Client: My target is a STAS domain-containing protein from Streptomyces, and my starting binder is a 92-residue minibinder.

Target sequence: MESPKVTVRSGADGEAVVVCTGEFDLDTAGRLEQACRTEAAEAKLVVLDVAGVAFADSAFLNVLLRLHNSRPMALAGPLPSQLRRLLEMTGALALFEVRDDTAAD

Starting binder sequence: MSEVERKLEEALERFKKAKEKFLENAGLFTPEQKEENLQFLIFEVASIAVALEEGYPNERLEKLLENAKRDIRGMAAKFPKFRRLVREEFGV

Backbone model:
């Protein structure tokens, strides 16, 4: 079982890198959103590193959408297969700038 | 796994409640607000569909998912943004 974890790190030039790992649910997706609003509150760009996300559901996607609509943000890949499939099915993948999305699984 | 099944059942309940609220308030929404609310509803249904595709079969959840897909098809039919999804992922 992969416990969910959210870690905020400093990035280049006012960017914050929010590293997401594990299986996310409603409560842990809320912790992601809270980390972005607090630990990364002053970042010019929030980069969500989602390469370690083992499971995501609608709560996780809703946080991504809210962040996209409220502040500058990007995803950092490679996108895990489950998350990529979900973003593709919904048509949401086109909404996000995705960095470092090599085909590594 | 009972934990994953519980999460999927909670997701279906969230979808049902969100759909009812959407239908109750649809007359008050702008087209843009309808589109945004449909996007959230679609995320709920898609997460269930992907989980069932990835090898967590459950006949009751599959039936509920098909009903949810039918609801999305009807609610999203007139929105060009969702046309591909309706035909290719949630289609008959």
């Amino acid at each position: 079982m992969e416990s969910p974890k959210v870690t905020v790190r400093s990035g280049a030039d006012g960017e914050a890198v929010v590293v997401c790992t594990g299986e996310f649910d409603l409560d842990t997706a809320g912790r992601l959103e809270q980390a972005c609003r607090t630990e990364a509150a002053e970042a010019k760009l929030v980069v969500l590193d989602v390469a370690g996300v083992a499971f995501a559901d609608s709560a996780f996607l809703n946080v991504l959408l809210r962040l996209h609509n409220s502040r500058p943000m990007a995803l950092a890949g490679p996108l895990p297969s489950q998350l990529r499939r979900l973003l593709e099915m919904t048509g949401a993948l086109a909404l996000f700038e995705v960095r470092d999305d090599t085909a590594a699984d | 796994m009972s934990e994953v099944e519980r999460k999927l059942e909670e997701a279906l309940e969230r979808f049902k409640k969100a759909k009812e609220k959407f239908l109750e308030n649809a007359g008050l929404f702008t087209p843009e607000q309808k589109e945004e609310n449909l996007q959230f509803l679609i995320f709920e249904v898609a997460s269930i569909a992907v989980a069932l595709e990835e090898g967590y079969p459950n006949e009751r959840l599959e039936k509920l998912l098909e009903n949810a897909k039918r609801d999305i098809r009807g609610m999203a039919a007139k929105f060009p943004k969702f046309r591909r999804l309706v035909r290719e992922e949630f289609g008959v």

What kind of protein is this, and where does the binder sit?

Consultant: STAS domains are small folds, best known in bacteria from proteins that regulate sigma factors. The site here is mostly helical. Target residues Leu61, Leu65, Leu86 and Met89 give it a nonpolar character, Ser58, Asn62 and Thr90 add polar groups, and Arg85 brings a positive charge. The binder's helix 2 covers most of it: Phe43 sits among Ser58, Leu61, Asn62, Leu65 and Thr90, while Val50 rests on Arg85, Leu86 and Met89. Glu53 pairs with Arg85, and helix 4 adds contacts near Met89. All of this, structures and outcomes alike, is computed; none of it has been measured.

Client: Then the starting binder is the working design. Take E9A in helix 1, V45I in helix 2 and Y56F in a loop. None of the old residues steadily touches the target. In which direction does this trio push binding?

Consultant: Downward, by prediction, so the working design stays. The variant has no reliable modelled placement, so its new contacts can't be read. The old ones don't explain the drop either.

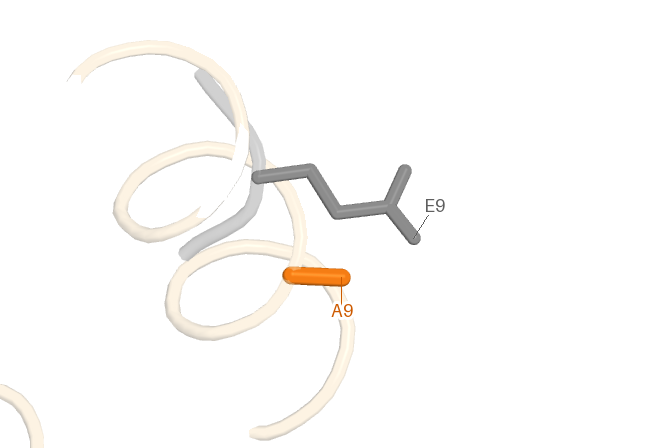
E9A, with the old side chain gray and the new one orange; the target is blue, but none of its residues is close enough to be drawn. Each close-up shows one of several predicted models, with close polar atoms joined by dashes; the text goes by what most predictions agree on, which may be fewer bonds.

Client: Next, E35R and A49K in helix 2, with E59K in helix 3. Only Ala49 has a target contact, against Met89. If this variant were made, would it lose grip on the target?

Consultant: Yes, its grip is predicted to loosen, and the working design stays. Again the model offers no dependable pose. All three mutations add positive charge, but nothing shows which of them matters.

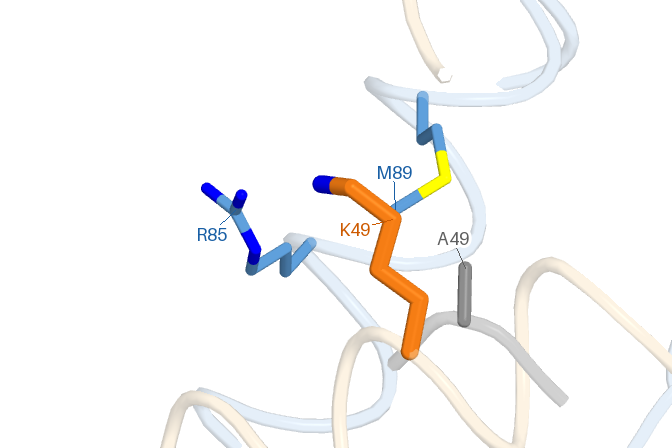
A49K, drawn with target residues Arg85 and Met89.

Client: What about F22L in helix 1 with M75K in helix 3? Neither old side chain steadily meets the target. Is binding impaired?

Consultant: Yes, the prediction is plainly worse, and the working design is kept. The variant's pose is unreliable, and the contacts don't account for the loss.

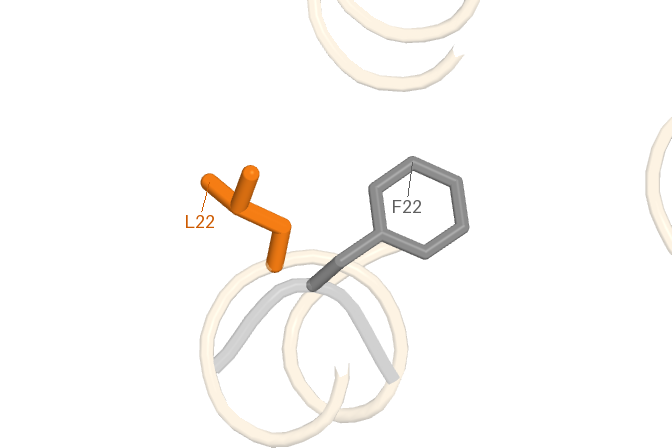
F22L, laid onto the earlier design's pose, with no target residue close enough to be drawn.

Client: Now K34F and F40H, both in helix 2. Lys34 has no steady target contact, while Phe40 packs against the target's Asn62. Should I prioritize this variant?

Consultant: Yes, prioritize it: predicted binding rises, and this becomes the working design. His40 now hydrogen-bonds to Asn62, while Phe34 still touches nothing on the target. Elsewhere, the binder's Phe90 gains Met89 and its Leu85 gives up Thr90. A polar ring plausibly suits polar Asn62 better, though K34F came along and may contribute.

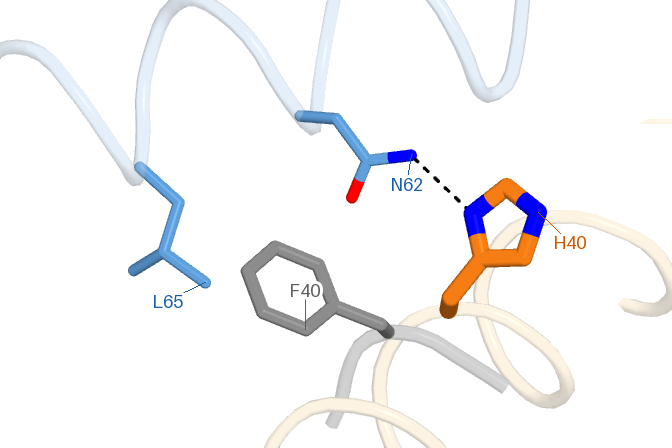
F40H, drawn with target residues Asn62 and Leu65.

Client: Moving to helix 4: R84K, L85P and F90M. Arg84 hydrogen-bonds to the backbone of the target's Glu88 and Met89, and both Leu85 and Phe90 pack on Met89. In which direction do these push binding?

Consultant: Downward, and the predicted fall is large. The working design stays. No trustworthy pose shows what replaces the old contacts. Proline fits poorly inside a helix, so L85P is a likely contributor, but the other two can't be cleared.

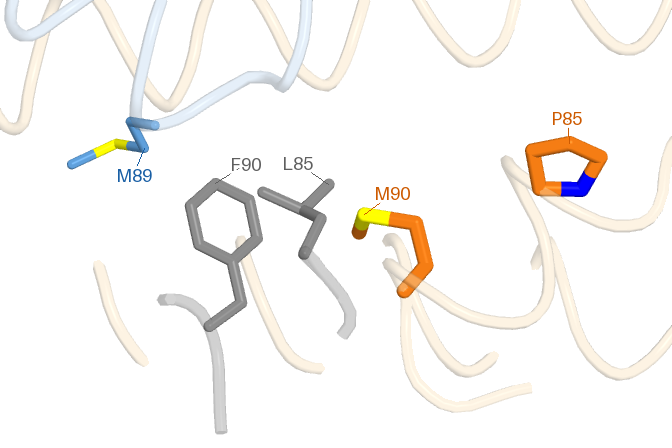
L85P and F90M, laid onto the earlier design's pose beside target residue Met89.

Client: Suppose V45I and Y56F are made as a pair, without E9A. Neither old residue steadily contacts the target. Would the variant lose its grip?

Consultant: Yes, its grip is predicted to loosen greatly, so the working design is unchanged. The new pose is too uncertain to read, and the old contacts offer no explanation.

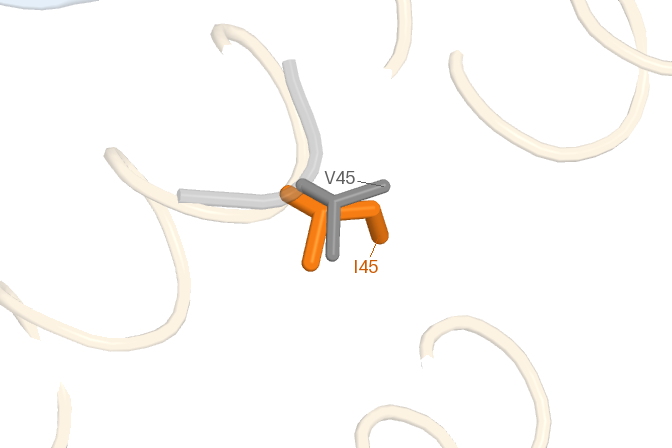
V45I, with no target residue close enough to be drawn.

Client: Then A49K again, this time with Y56F and E59K. Ala49 packs on Met89; the other two have no steady target contact. Is binding impaired?

Consultant: Yes, it is predicted to be worse, and the working design stays. Lys49 still packs on Met89 but lies near Arg85, a like charge that may be unwelcome. Phe56 and Lys59 reach nothing. Meanwhile, the binder's Phe43 loses Asn62, Arg84 loses its bond to the backbone of Glu88, and Phe90 loses Met89.

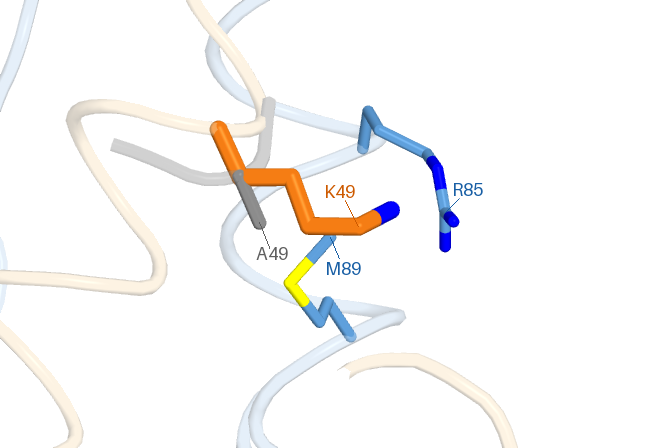
A49K, drawn with target residues Arg85 and Met89.

Client: Let me try A49K in other company: F22L in helix 1 and N58E in helix 3. Ala49 packs on Met89, while Phe22 and Asn58 have no steady target contact. Should I prioritize this one?

Consultant: Yes, prioritize it: predicted binding rises by a large margin, and this is the new working design. Lys49 keeps Met89, and neither Leu22 nor Glu58 touches the target. The whole pose shifts, however. The binder's Gln39 now hydrogen-bonds to Asn62, Tyr56 packs on Phe55 and Arg60 on Met1. In exchange, His40 loses its bond to Asn62, Arg84 its bond to the backbone of Glu88, and Glu89 its salt bridge with Arg85. The gain seems to follow the shift, but no single mutation can be credited.

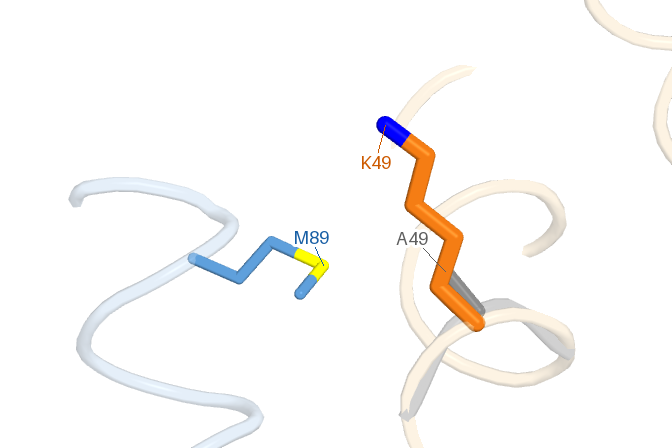
A49K, drawn with target residue Met89.

Client: From this new pose, consider Q39N, E53Q and N67Y. Gln39 bonds to Asn62 and packs on Leu65, Glu53 forms a salt bridge with Arg85, and Asn67, in helix 3, bonds to Asp25 and packs on Leu26. In which direction does binding go?

Consultant: Sharply downward, by prediction; the working design stays. Asn39 only grazes Leu65, and Gln53 keeps just a hydrogen bond to Arg85. Tyr67 does pick up Ser58, Ala59 and Asn62 while holding Leu26, and the binder's Glu54 takes up a salt bridge with Arg85. But Phe43 leaves Ser58, and Ser47 leaves Asp57. One plausible factor is that asparagine is shorter than glutamine and reaches less far.

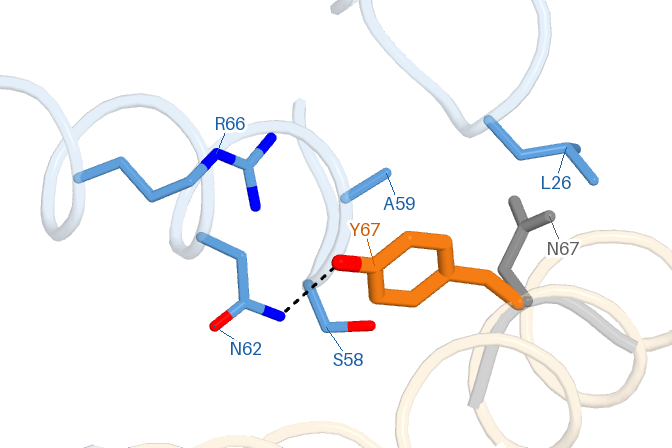
N67Y, drawn with target residues Leu26, Ser58, Ala59, Asn62 and Arg66.

Client: Next, F43Y and K49V in helix 2. Phe43 packs on Ser58, Leu61, Asn62, Leu65 and Thr90, and Lys49 on Met89. Would this variant lose grip on the target?

Consultant: Yes, it is predicted to lose a great deal, and the working design is kept. Tyr43 retains Ser58, Leu61 and Thr90 but gives up Asn62 and Leu65, and Val49 has no steady target contact. The binder's Gln39 also leaves Leu65, and Ile42 leaves Thr90. Tyrosine's added hydroxyl may sit poorly beside the leucines, though K49V could share the blame.

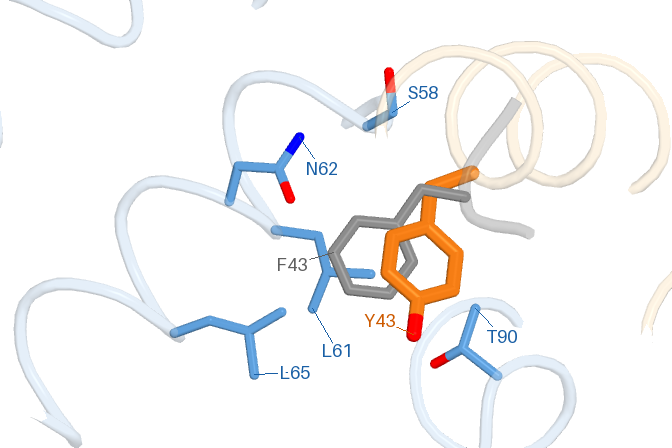
F43Y, drawn with target residues Ser58, Leu61, Asn62, Leu65 and Thr90.

Client: Staying in helix 2, take H40F, S47A and V50I. His40 now only brushes Asn62. Ser47 packs on Asp57 and hydrogen-bonds to the backbone of Ser58, and Val50 packs on Gln82, Arg85, Leu86 and Met89. Is binding impaired?

Consultant: Yes, severely, according to the prediction, so the working design stays. Phe40 touches nothing steadily, Ala47 only skims Ser58 and Leu86, and Ile50 keeps all its neighbours except Gln82. Glu54 gains a salt bridge with Arg85, but Gln39 loses its bond to Asn62, and Arg60 loses both Met1 and a salt bridge with Asp25. Alanine's side chain cannot hydrogen-bond as serine's does, which may be part of the cost.

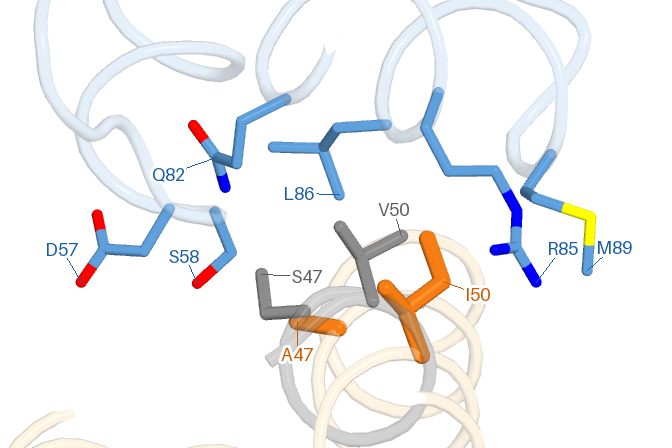
S47A and V50I, drawn with target residues Asp57, Ser58, Gln82, Arg85, Leu86 and Met89.

Client: Now Y56F in the loop, with E59K and R70I in helix 3. Tyr56 hydrogen-bonds to the backbone of Ala54 and packs on Phe55 and Gln82. Glu59 packs on Met1, and Arg70 packs on Leu26 and pairs with Asp27. Should I prioritize this variant?

Consultant: Yes, prioritize it: predicted binding improves, and this becomes the working design. Phe56 keeps Phe55 and Gln82 without the hydrogen bond, Lys59 just reaches Met1, and Ile70 holds Leu26 without the salt bridge. The binder's Glu54 gains a hydrogen bond to Ser81 and Arg60 packs on Glu23, while Asn67 loses its bond to Asp25. Nonpolar side chains plausibly suit Phe55 and Leu26, but the three mutations aren't separated.

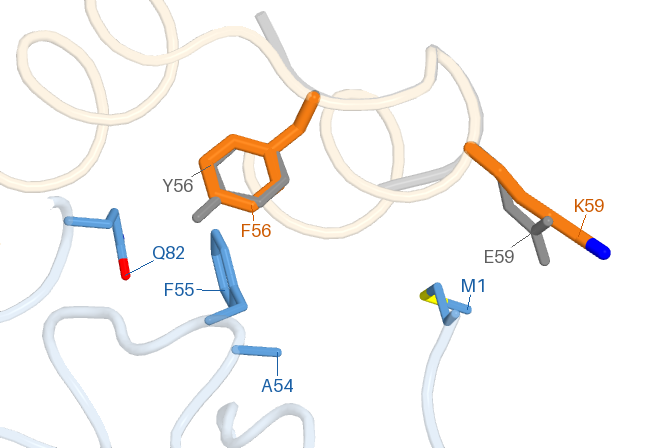
Y56F and E59K, drawn with target residues Met1, Ala54, Phe55 and Gln82.

Client: What of F56R with R60K? Phe56 packs on Phe55 and Gln82. Arg60 packs on Met1, Glu23 and Phe55, and forms salt bridges with Glu23 and Asp25. In which direction does this push binding?

Consultant: Far downward, by prediction, and the working design stays. The variant has no dependable pose. R60K preserves the positive charge, whereas F56R puts a charge where an aromatic ring met Phe55, so F56R is the likelier problem, though this isn't proven.

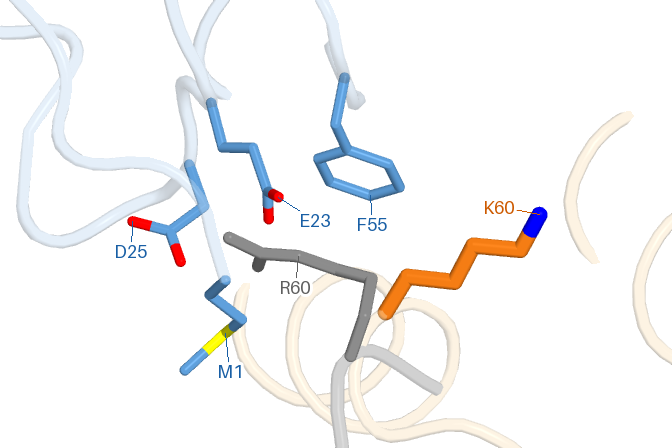
R60K, laid onto the earlier design's pose near target residues Met1, Glu23, Asp25 and Phe55.

Client: Consider F56R again, now with F43Y and L64F. Phe43 has its five neighbours, Ser58, Leu61, Asn62, Leu65 and Thr90; Phe56 packs on Phe55 and Gln82; Leu64, in helix 3, only skims Phe55 and Asp57. Would the variant lose grip?

Consultant: Yes, a large loss is predicted, and the working design is unchanged. The pose can't be trusted, so the new contacts stay unknown. Two of the mutations bring polarity or charge to largely nonpolar contacts, which may be the trouble; L64F can't be judged separately.

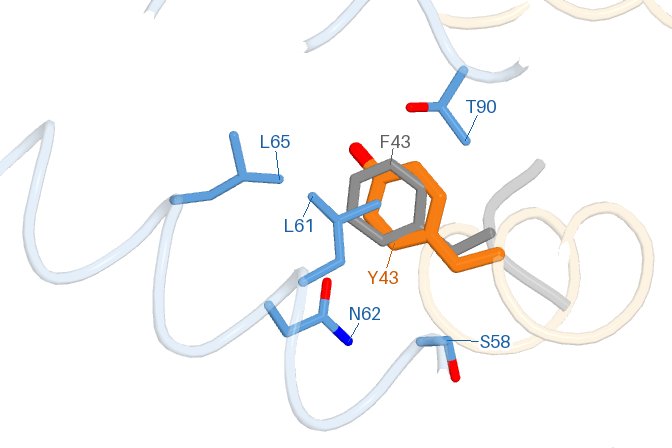
F43Y, drawn with target residues Ser58, Leu61, Asn62, Leu65 and Thr90.

Client: Next come K49G in helix 2, and K59R and K63F in helix 3. Lys49 packs on Met89, and Lys59 just reaches Met1. Lys63 packs on Met1 and forms salt bridges with Asp25 and Asp27. Is binding impaired?

Consultant: Yes, heavily, by prediction, so the working design stays. No reliable pose shows the replacements. Phenylalanine has no charge to answer the two aspartates, so K63F may well contribute, but K49G also removes a side chain that touched Met89.

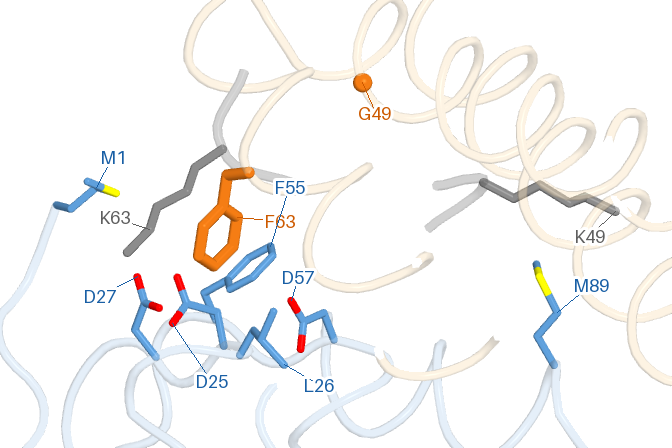
K49G and K63F, laid onto the earlier design's pose near target residues Met1, Asp25, Leu26, Asp27, Phe55, Asp57 and Met89.

Client: And E54L with F56L? Glu54 hydrogen-bonds to Ser81 and packs on Ser81 and Gln82, while Phe56 packs on Phe55 and Gln82. Should I prioritize this one?

Consultant: No particular reason to: predicted binding is about the same, and the working design is retained. Leu54 keeps Gln82 but not Ser81, and Leu56 keeps Phe55 but not Gln82. The binder's Glu53 now packs on Arg85, while Val50 leaves Gln82. Leucine is nonpolar too, which may be why Phe55 is still covered.

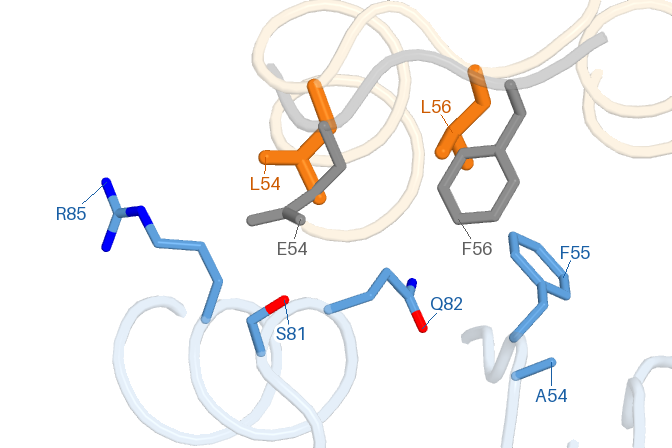
E54L and F56L, drawn with target residues Ala54, Phe55, Ser81, Gln82 and Arg85.

Client: So which design is best overall?

Consultant: The one that took up Y56F, E59K and R70I, on top of K34F, F40H, F22L, A49K and N58E. It is predicted to bind far better than the starting binder.

Final binder sequence: MSEVERKLEEALERFKKAKEKLLENAGLFTPEQFEENLQHLIFEVASIKVALEEGFPEKRLEKLLENAKIDIRGMAAKFPKFRRLVREEFGV

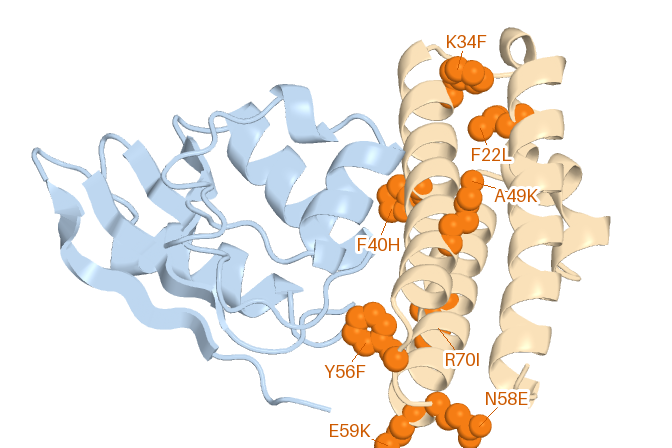
The whole final complex, with the target pale blue, the binder pale orange, and the side chains that differ from the start shown as orange spheres.

Client: What, then, does this target want from a binder?

Consultant: The predictions favor a nonpolar core flanked by matched charges. At binder position 43, phenylalanine fills the pocket around Leu61 and Leu65; tyrosine appears only in variants that fall far, though never alone. Val50 covers Leu86 and Met89. Position 56 favors a nonpolar side chain against Phe55: phenylalanine is in the best design, leucine is in a variant that holds level, and arginine is in two that drop sharply. Ile70 suits Leu26.

Around that core, positive side chains at 60 and 63 face the target's Glu23, Asp25 and Asp27, and losing the charge at 63 looks risky. Glu53 answers Arg85, Gln39 bonds to Asn62, and Ser47 bonds to the backbone of Ser58; changes at each sit in variants that fall far, always with companions. Glu54 seems more forgiving.

Position 49 depends on its context: lysine appears in both losing and winning variants, while valine and glycine appear only in losing ones. Avoid proline in helix 4, and treat V45I warily, since both variants carrying it fall for reasons the contacts don't show.